A binder for this site has to cover exposed aromatic rings, accommodate the charged side chains beside them, and find partners for backbone groups along a strand. The surface belongs to GvpR, a bacterial gas vesicle protein, and the binder was a nanobody. Every structure here was computed, and every verdict on binding is a prediction from a modelled interface, not a measurement.

Target sequence: MSVSDIGKSISKFSQEFFKQDAAIIGMKSVDSNWIIEIEVMVYDEYMREKAKRPLVETYEIELDKSYVIKSFKRLRMREKGSIEELYEE

Starting nanobody: QVQLQESGGGLVQPGGSLRLSCAASGFTFSDSWMYWVRQAPEKGLEWVSTIKSGNGNTYYKDSVKGRFTVSRDNAKNTLYLQMNSLKPEDAAQYYCAADEEKGGEFETYRGQGTQVTVSS

Modelled complex:
Amino acid sequence: MSVSDIGKSISKFSQEFFKQDAAIIGMKSVDSNWIIEIEVMVYDEYMREKAKRPLVETYEIELDKSYVIKSFKRLRMREKGSIEELYEE
Amino acid sequence: QVQLQESGGGLVQPGGSLRLSCAASGFTFSDSWMYWVRQAPEKGLEWVSTIKSGNGNTYYKDSVKGRFTVSRDNAKNTLYLQMNSLKPEDAAQYYCAADEEKGGEFETYRGQGTQVTVSS
């Protein structure tokens, strides 16, 4: 199924790029490509000294019709346990 | 205010090399992730390489691994892409891109690009 293939591609990318799994939080089809939104817990040497709480980043990833990563960008960043998170519906 | 200016493009033969540069200003360069993306005629933008903030790790699309090397000089606010063993399929307009976090959102900036042409 296409959803399973999307998950495999995202998992492979996440292991290579982030050294961890990522949560898929959204997906849509655009012109035979897929636009996938993922959420990743951020940890790297540079950010360790700056953050007071774990950081969470959201990425938009474009997969082509063969489920190969075509592009990506960072969308949002937040501290886990922020006031917004406490009041989420 | 944010400026990204690419240079170093040109015409090379297959197997040749080019080094692209991107001079950046108007944001905190060392805190940004930097990207190279490219666009061939009548195609969408395609991610090529990423270098994370600080002296962060580098990442490449599969088709350029081993041939391209991205690097940054945070003291000079400059991003580089060393392109070796160029192939006709690498011909494209190459853009430098950056992101900057503002209030929990990332803004993406992109330069005007520099042309890379590969032909005999």

Residues are numbered sequentially along each chain, not by an antibody scheme. In the starting model, the binder's Trp33, Thr50, Lys52 and Tyr59 gathered around target Phe17, while its Tyr35 and Trp47 lay against target Phe72. Its CDR3 loop followed the target strand from Arg74 to Met77. Each round altered the parent sequence, meaning the best design so far.

Round 1 changed binder Asp31 to Ile in CDR1, and predicted binding stayed about the same, so the parent sequence was kept. Aspartate had made a hydrogen bond to target Tyr46 and a salt bridge to target Lys50, whereas isoleucine found no lasting partner. Those polar contacts apparently added little, perhaps because water competed for them.

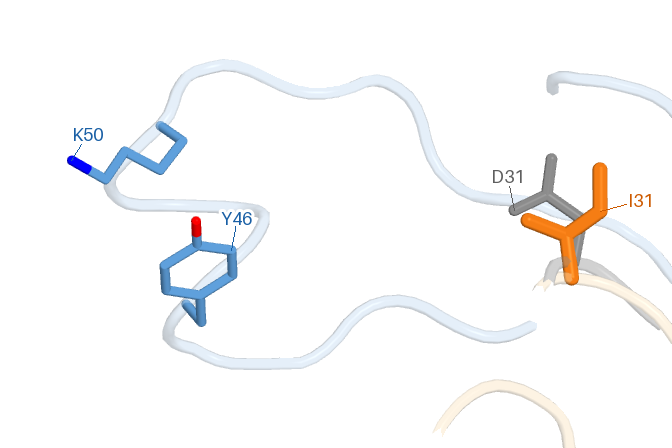
Binder Asp31 to Ile, with the old side chain in gray, the new one in orange, and target Tyr46 and Lys50 in blue. Each close-up shows one of several predicted models, with close polar atoms joined by dashes; the text counts only contacts that most of the models share.

Round 2 combined Tyr59 to Phe in the binder's CDR2 with Phe106 to Lys in CDR3, and the variant was predicted to bind far more weakly. Binder Tyr59 had touched target Phe17 and hydrogen-bonded to its backbone. Phe106 had covered target Arg74 through Met77, pairing backbones with Leu75. The variant could not be placed reliably. Either losing the hydroxyl or putting a positive charge between two target arginines could have been responsible.

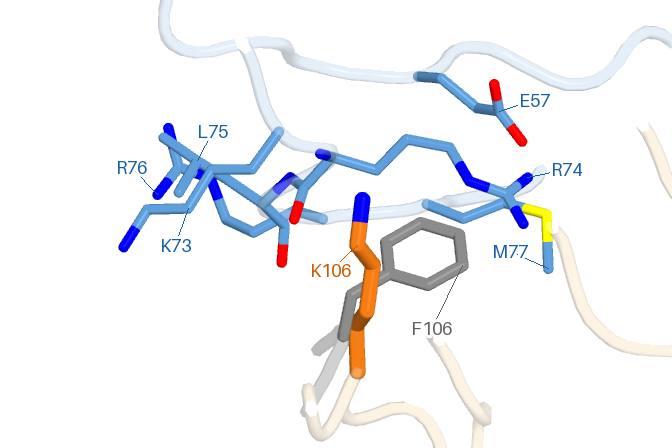
Binder Phe106 to Lys, laid onto the earlier pose, near target Arg74, Leu75, Arg76 and Met77.

In round 3, changing Lys52 to Tyr in CDR2 made the nanobody much less likely to bind, by the model. Lysine had rested against target Phe17 and donated a hydrogen bond to its backbone. A rigid ring may not fit where that flexible chain did, though no dependable pose emerged to confirm this.

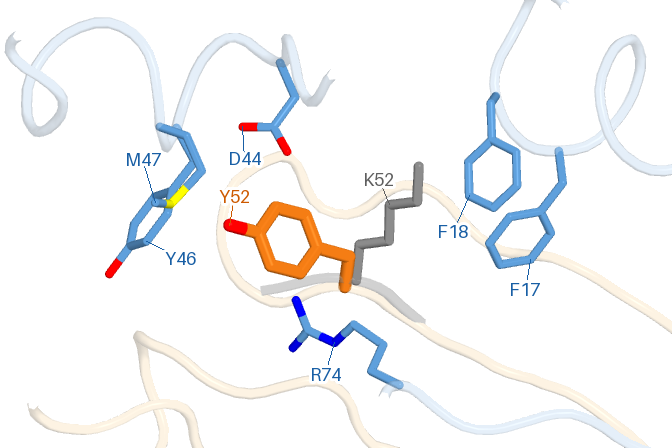
Binder Lys52 to Tyr, laid onto the earlier pose, near target Phe17, Phe18, Asp44 and Tyr46.

Round 4 changed Ser30 to Tyr and Trp33 to Glu in CDR1, a pair predicted to destabilize the complex severely. Serine had only grazed target Tyr46, but tryptophan had spanned target Phe17, Tyr59 and Arg74. Burying a carboxylate beside aromatic rings may have been costly, but with two changes and no trustworthy pose, the cause remained open.

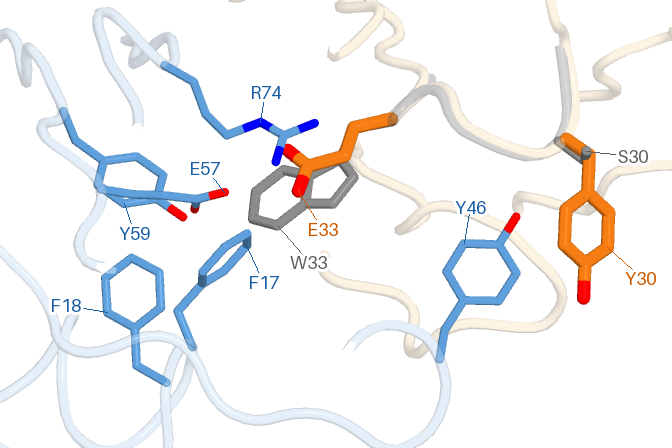
Binder Trp33 to Glu and Ser30 to Tyr, laid onto the earlier pose, near target Phe17, Tyr46, Tyr59 and Arg74.

Round 5 changed binder Tyr59 to Arg and, in CDR3, Glu101 to Arg. The variant was predicted to bind more tightly and became the parent sequence. Position 59 lost its hold on target Phe17, while position 101 stayed against target Met77. The nanobody shifted, bringing its framework Val37 and Leu45 onto target Phe72 and pairing the Leu45 backbone with target Ile69. Binder Trp33 left target Phe17 and Tyr59, and binder Asp31 lost its hydrogen bond to target Tyr46. The gain could not be assigned to either arginine alone.

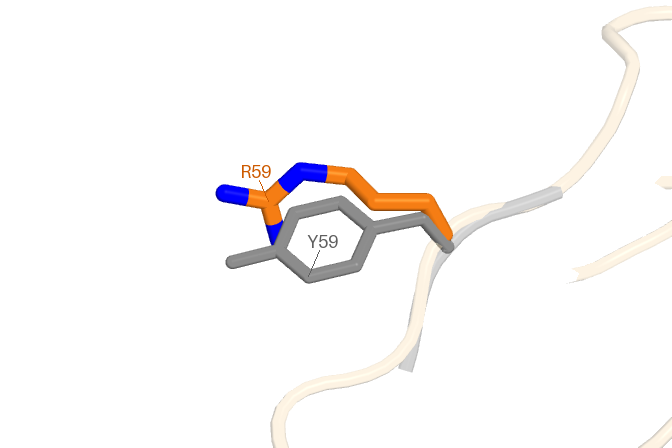
Binder Tyr59 to Arg, with the old binder laid onto the new pose and no target residue close enough to draw.

Round 6 changed Gly104 to Asn in CDR3, which was predicted to stabilize the complex and was carried forward. Both residues made the same backbone hydrogen bond with target Met77, so that contact did not explain the gain. Asparagine is less flexible than glycine and may have steadied the loop.

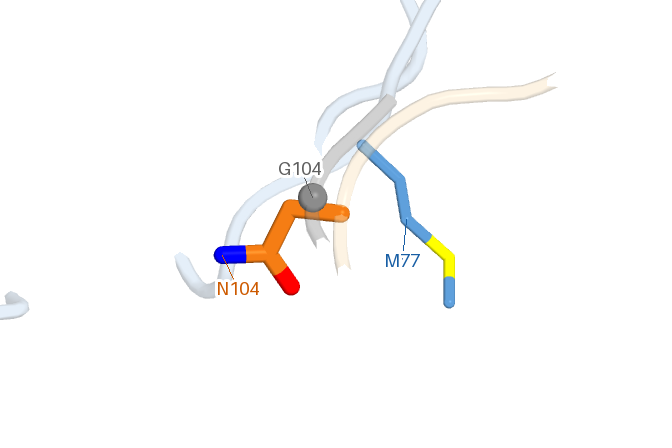
Binder Gly104 to Asn beside target Met77.

With Lys52 to Asp and Phe106 to Trp, round 7 gave a binder far inferior by the score. In the parent sequence, Lys52 now formed a salt bridge with target Asp44, and Phe106 still lay along the target strand. No convincing arrangement was found for the variant. Aspartate could have repelled Asp44, and the larger ring could have crowded the strand.

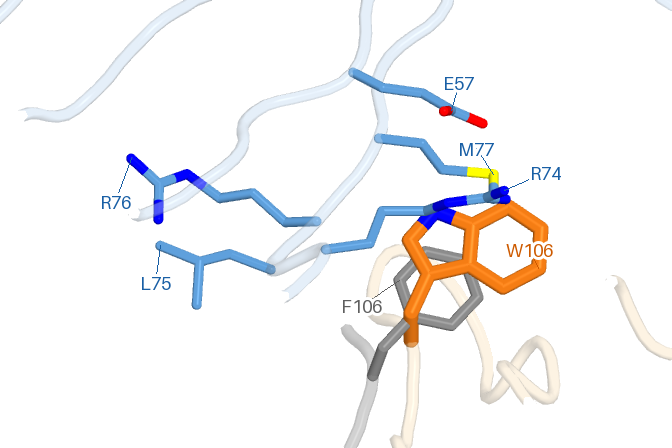
Binder Phe106 to Trp near target Glu57 and Arg74 through Met77.

Round 8 changed Thr108 to Pro in CDR3 and left predicted binding essentially unchanged, so threonine stayed. Each residue leaned on target Lys73, suggesting that this contact did not need a hydroxyl.

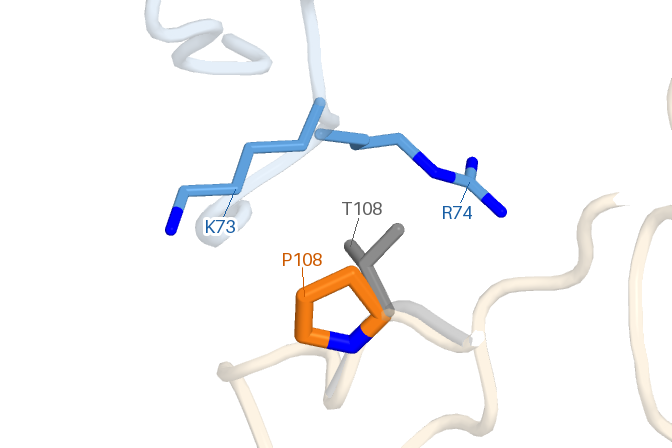
Binder Thr108 to Pro beside target Lys73 and Arg74.

Round 9 paired Asn57 to Arg with Arg59 to Tyr in CDR2, and much weaker binding was predicted. Asn57 had no regular partner, whereas arginine there approached the like charge of target Lys19. Arg59, which by now hydrogen-bonded to the backbone of target Phe17, gave way to a tyrosine that kept this bond and touched target Glu16 and Phe17. The pose shifted, restoring binder Trp33's original aromatic contacts but separating binder Val37 from target Phe72 and binder Leu45 from target Ile69. Repulsion, the shift or both may have hurt.

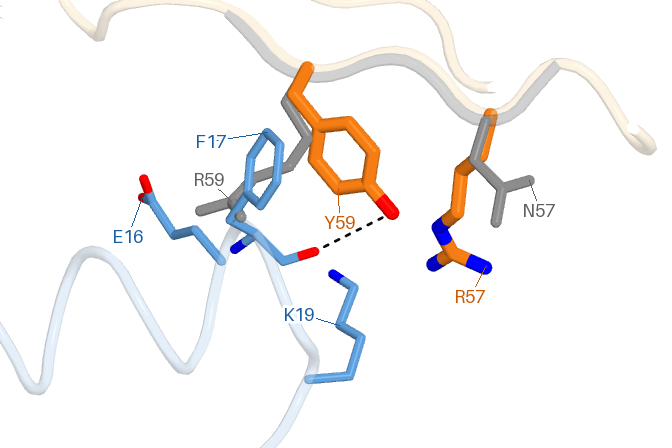
Binder Arg59 to Tyr and Asn57 to Arg, with the old binder laid onto the new pose, near target Glu16, Phe17 and Lys19.

In round 10, Tyr35 to Arg in CDR1 was predicted to destabilize the complex greatly. Tyrosine had been lying against target Phe17, and arginine reached both that ring and target Phe72, while binder Asp62 lost contact with target Glu16. Touching another ring probably could not repay the cost of removing a charge from water.

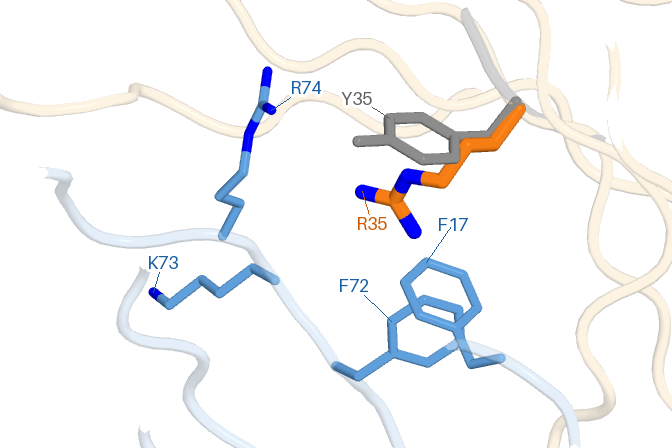
Binder Tyr35 to Arg near target Phe17, Phe72, Lys73 and Arg74.

Round 11 changed binder Arg101 to Trp, which was inferior by the score. Tryptophan kept the contact with target Met77 and added target Arg76. However, binder Asn104 lost its backbone bond to Met77, and binder Tyr35 left target Phe17. The bulky ring seems to have gained local contact at the expense of the wider fit.

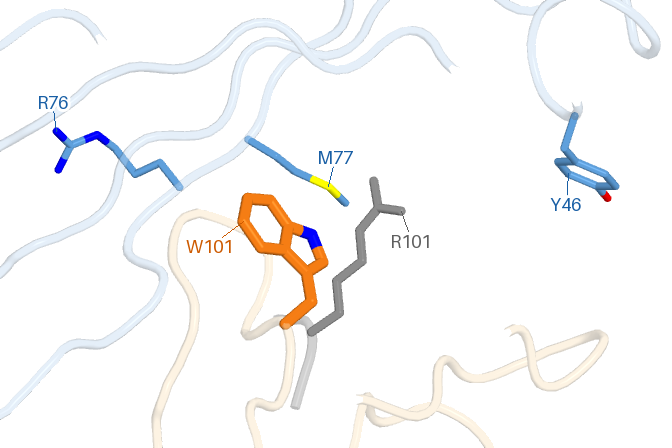
Binder Arg101 to Trp near target Tyr46, Arg76 and Met77.

Round 12 returned binder Arg59 to Tyr and Asn104 to Gly, making binding far less likely, by the model. Tyrosine lay against target Phe17, and both positions kept their hydrogen bonds. As in round 9, the pose shifted, with binder Trp33 regaining its aromatic partners and the same framework contacts breaking. The shift, a looser CDR3 or both could account for the loss.

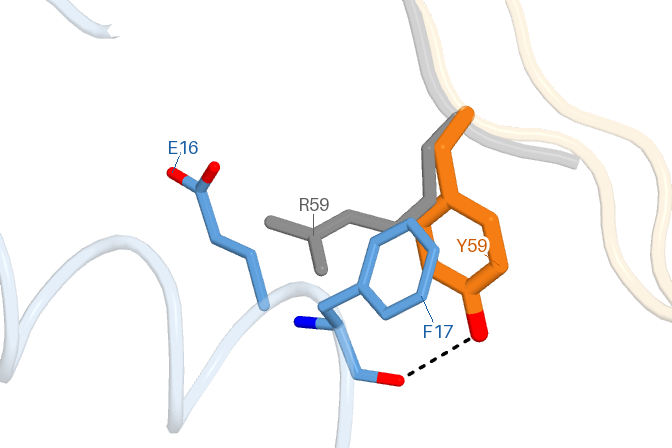
Binder Arg59 to Tyr, with the old binder laid onto the new pose, near target Glu16 and Phe17.

Round 13 changed Asp99 to Tyr in CDR3, and the nanobody was predicted to bind far more weakly. Aspartate had sat against target Arg74 in a salt bridge, which neutral tyrosine cannot form. The variant had no reliable pose, but lost charge pairing and added bulk were plausible causes.

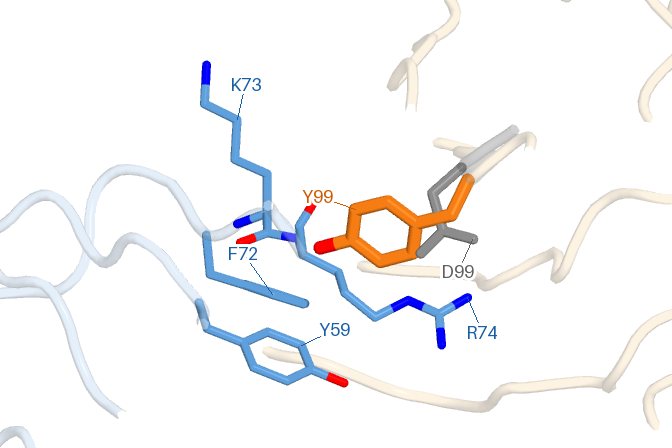
Binder Asp99 to Tyr, laid onto the earlier pose, near target Tyr59, Phe72 and Arg74.

In round 14, Asp99 to Trp with Glu105 to Trp, both in CDR3, proved greatly inferior by the score. Glu105 had only brushed target Leu75 and Arg76, while Asp99 had held target Arg74. Again the complex could not be modelled with confidence. This fitted a need for a small acid at position 99, although the second tryptophan may also have contributed.

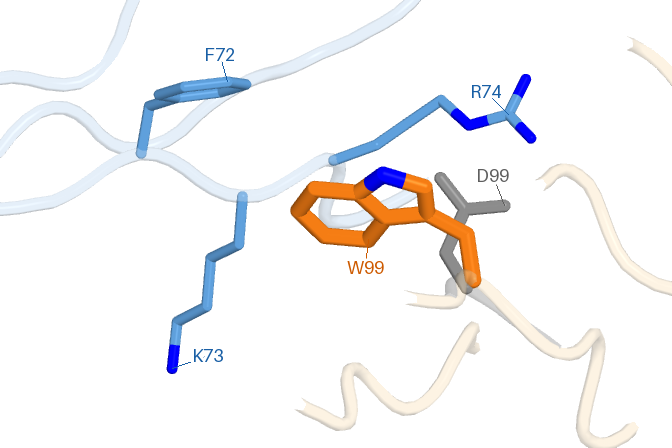
Binder Asp99 to Trp, laid onto the earlier pose, near target Phe72, Lys73 and Arg74.

Round 15 changed binder Trp33 to Asn and Arg59 to Tyr. Tighter binding was predicted, and both changes entered the parent sequence. Asparagine kept tryptophan's contact with target Arg74 and added a hydrogen bond to target Tyr59. The binder's own Tyr59 gave up arginine's hydrogen bond and settled among target Phe13, Glu16, Phe17, Ile69 and Phe72. As the pose moved, binder Asp31 gained a backbone hydrogen bond to target Arg74, binder Thr50 met target Phe17, and binder Tyr35 switched from that ring to Phe72.

The framework contacts lost in rounds 9 and 12 broke here too, so they were evidently not essential. Tyrosine had also returned in those rounds, but with Trp33 still present. A smaller residue at 33 may have let it sit deeper, though neither change was tested alone.

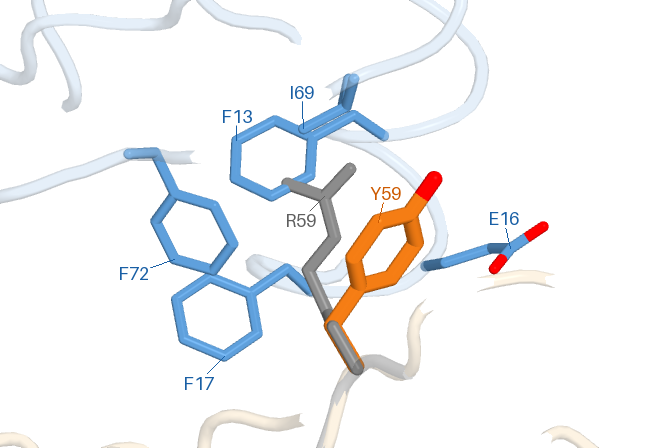
Binder Arg59 to Tyr, with the old binder laid onto the new pose, near target Phe13, Glu16, Phe17, Ile69 and Phe72.

Round 16 changed Asn57 to Gly and Thr58 to Ser in CDR2, which together were predicted to destabilize the complex. In the new pose, Asn57 had hydrogen-bonded to the backbone of target Phe17 and rested against target Lys19, whereas glycine merely skimmed Phe17. Position 58 made only glancing contact either way, so the missing asparagine side chain was the likelier, though unproven, cause.

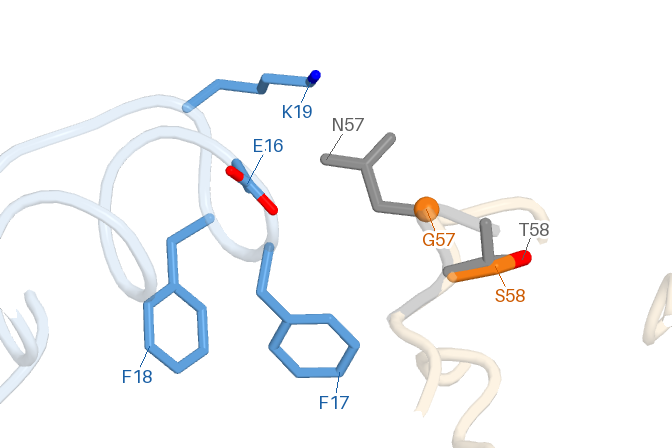
Binder Asn57 to Gly and Thr58 to Ser near target Glu16, Phe17, Phe18 and Lys19.

The best design overall came from round 15: QVQLQESGGGLVQPGGSLRLSCAASGFTFSDSNMYWVRQAPEKGLEWVSTIKSGNGNTYYKDSVKGRFTVSRDNAKNTLYLQMNSLKPEDAAQYYCAADERKGNEFETYRGQGTQVTVSS

It carried Trp33 to Asn, Glu101 to Arg and Gly104 to Asn, with position 59 back at tyrosine. It was predicted to bind far more tightly than the starting nanobody, although confidence in its modelled interface was only moderate.

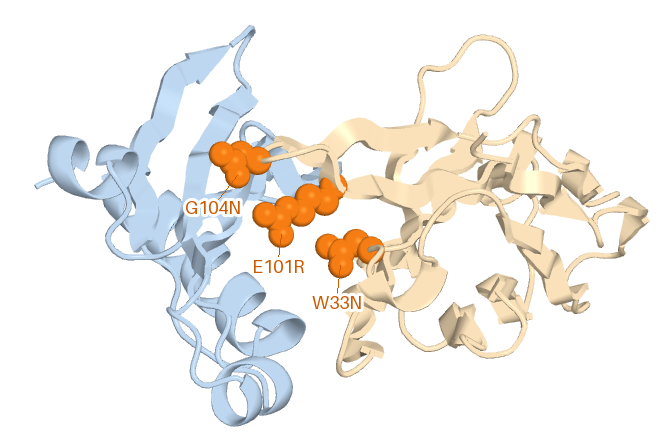
The whole final complex, with the target in pale blue, the binder in pale orange, and side chains that differ from the start as orange spheres.

The predictions favor a binder that holds two neighboring parts of GvpR. Over the target's Phe13, Phe17 and Phe72, they favor aromatic side chains at binder positions 35, 47 and 59, with Tyr59 accompanied by the small, neutral, polar Asn33 and supported by Lys52 and Asn57. Along the target strand, they favor binder Asp99 opposite Arg74, Phe106 across Arg74 through Met77, and Arg101 and Asn104 beside Met77, with the backbone bonds from 104 and 106 intact. Binder positions 31 and 108 each tolerated the one substitution tried. The predictions argue against a positive charge at 35 and bulky rings at 52, 99 or 101. Less certainly, because these changes came in pairs, they also discourage acids at 33 or 52, arginine or glycine at 57, and lysine or tryptophan at 106.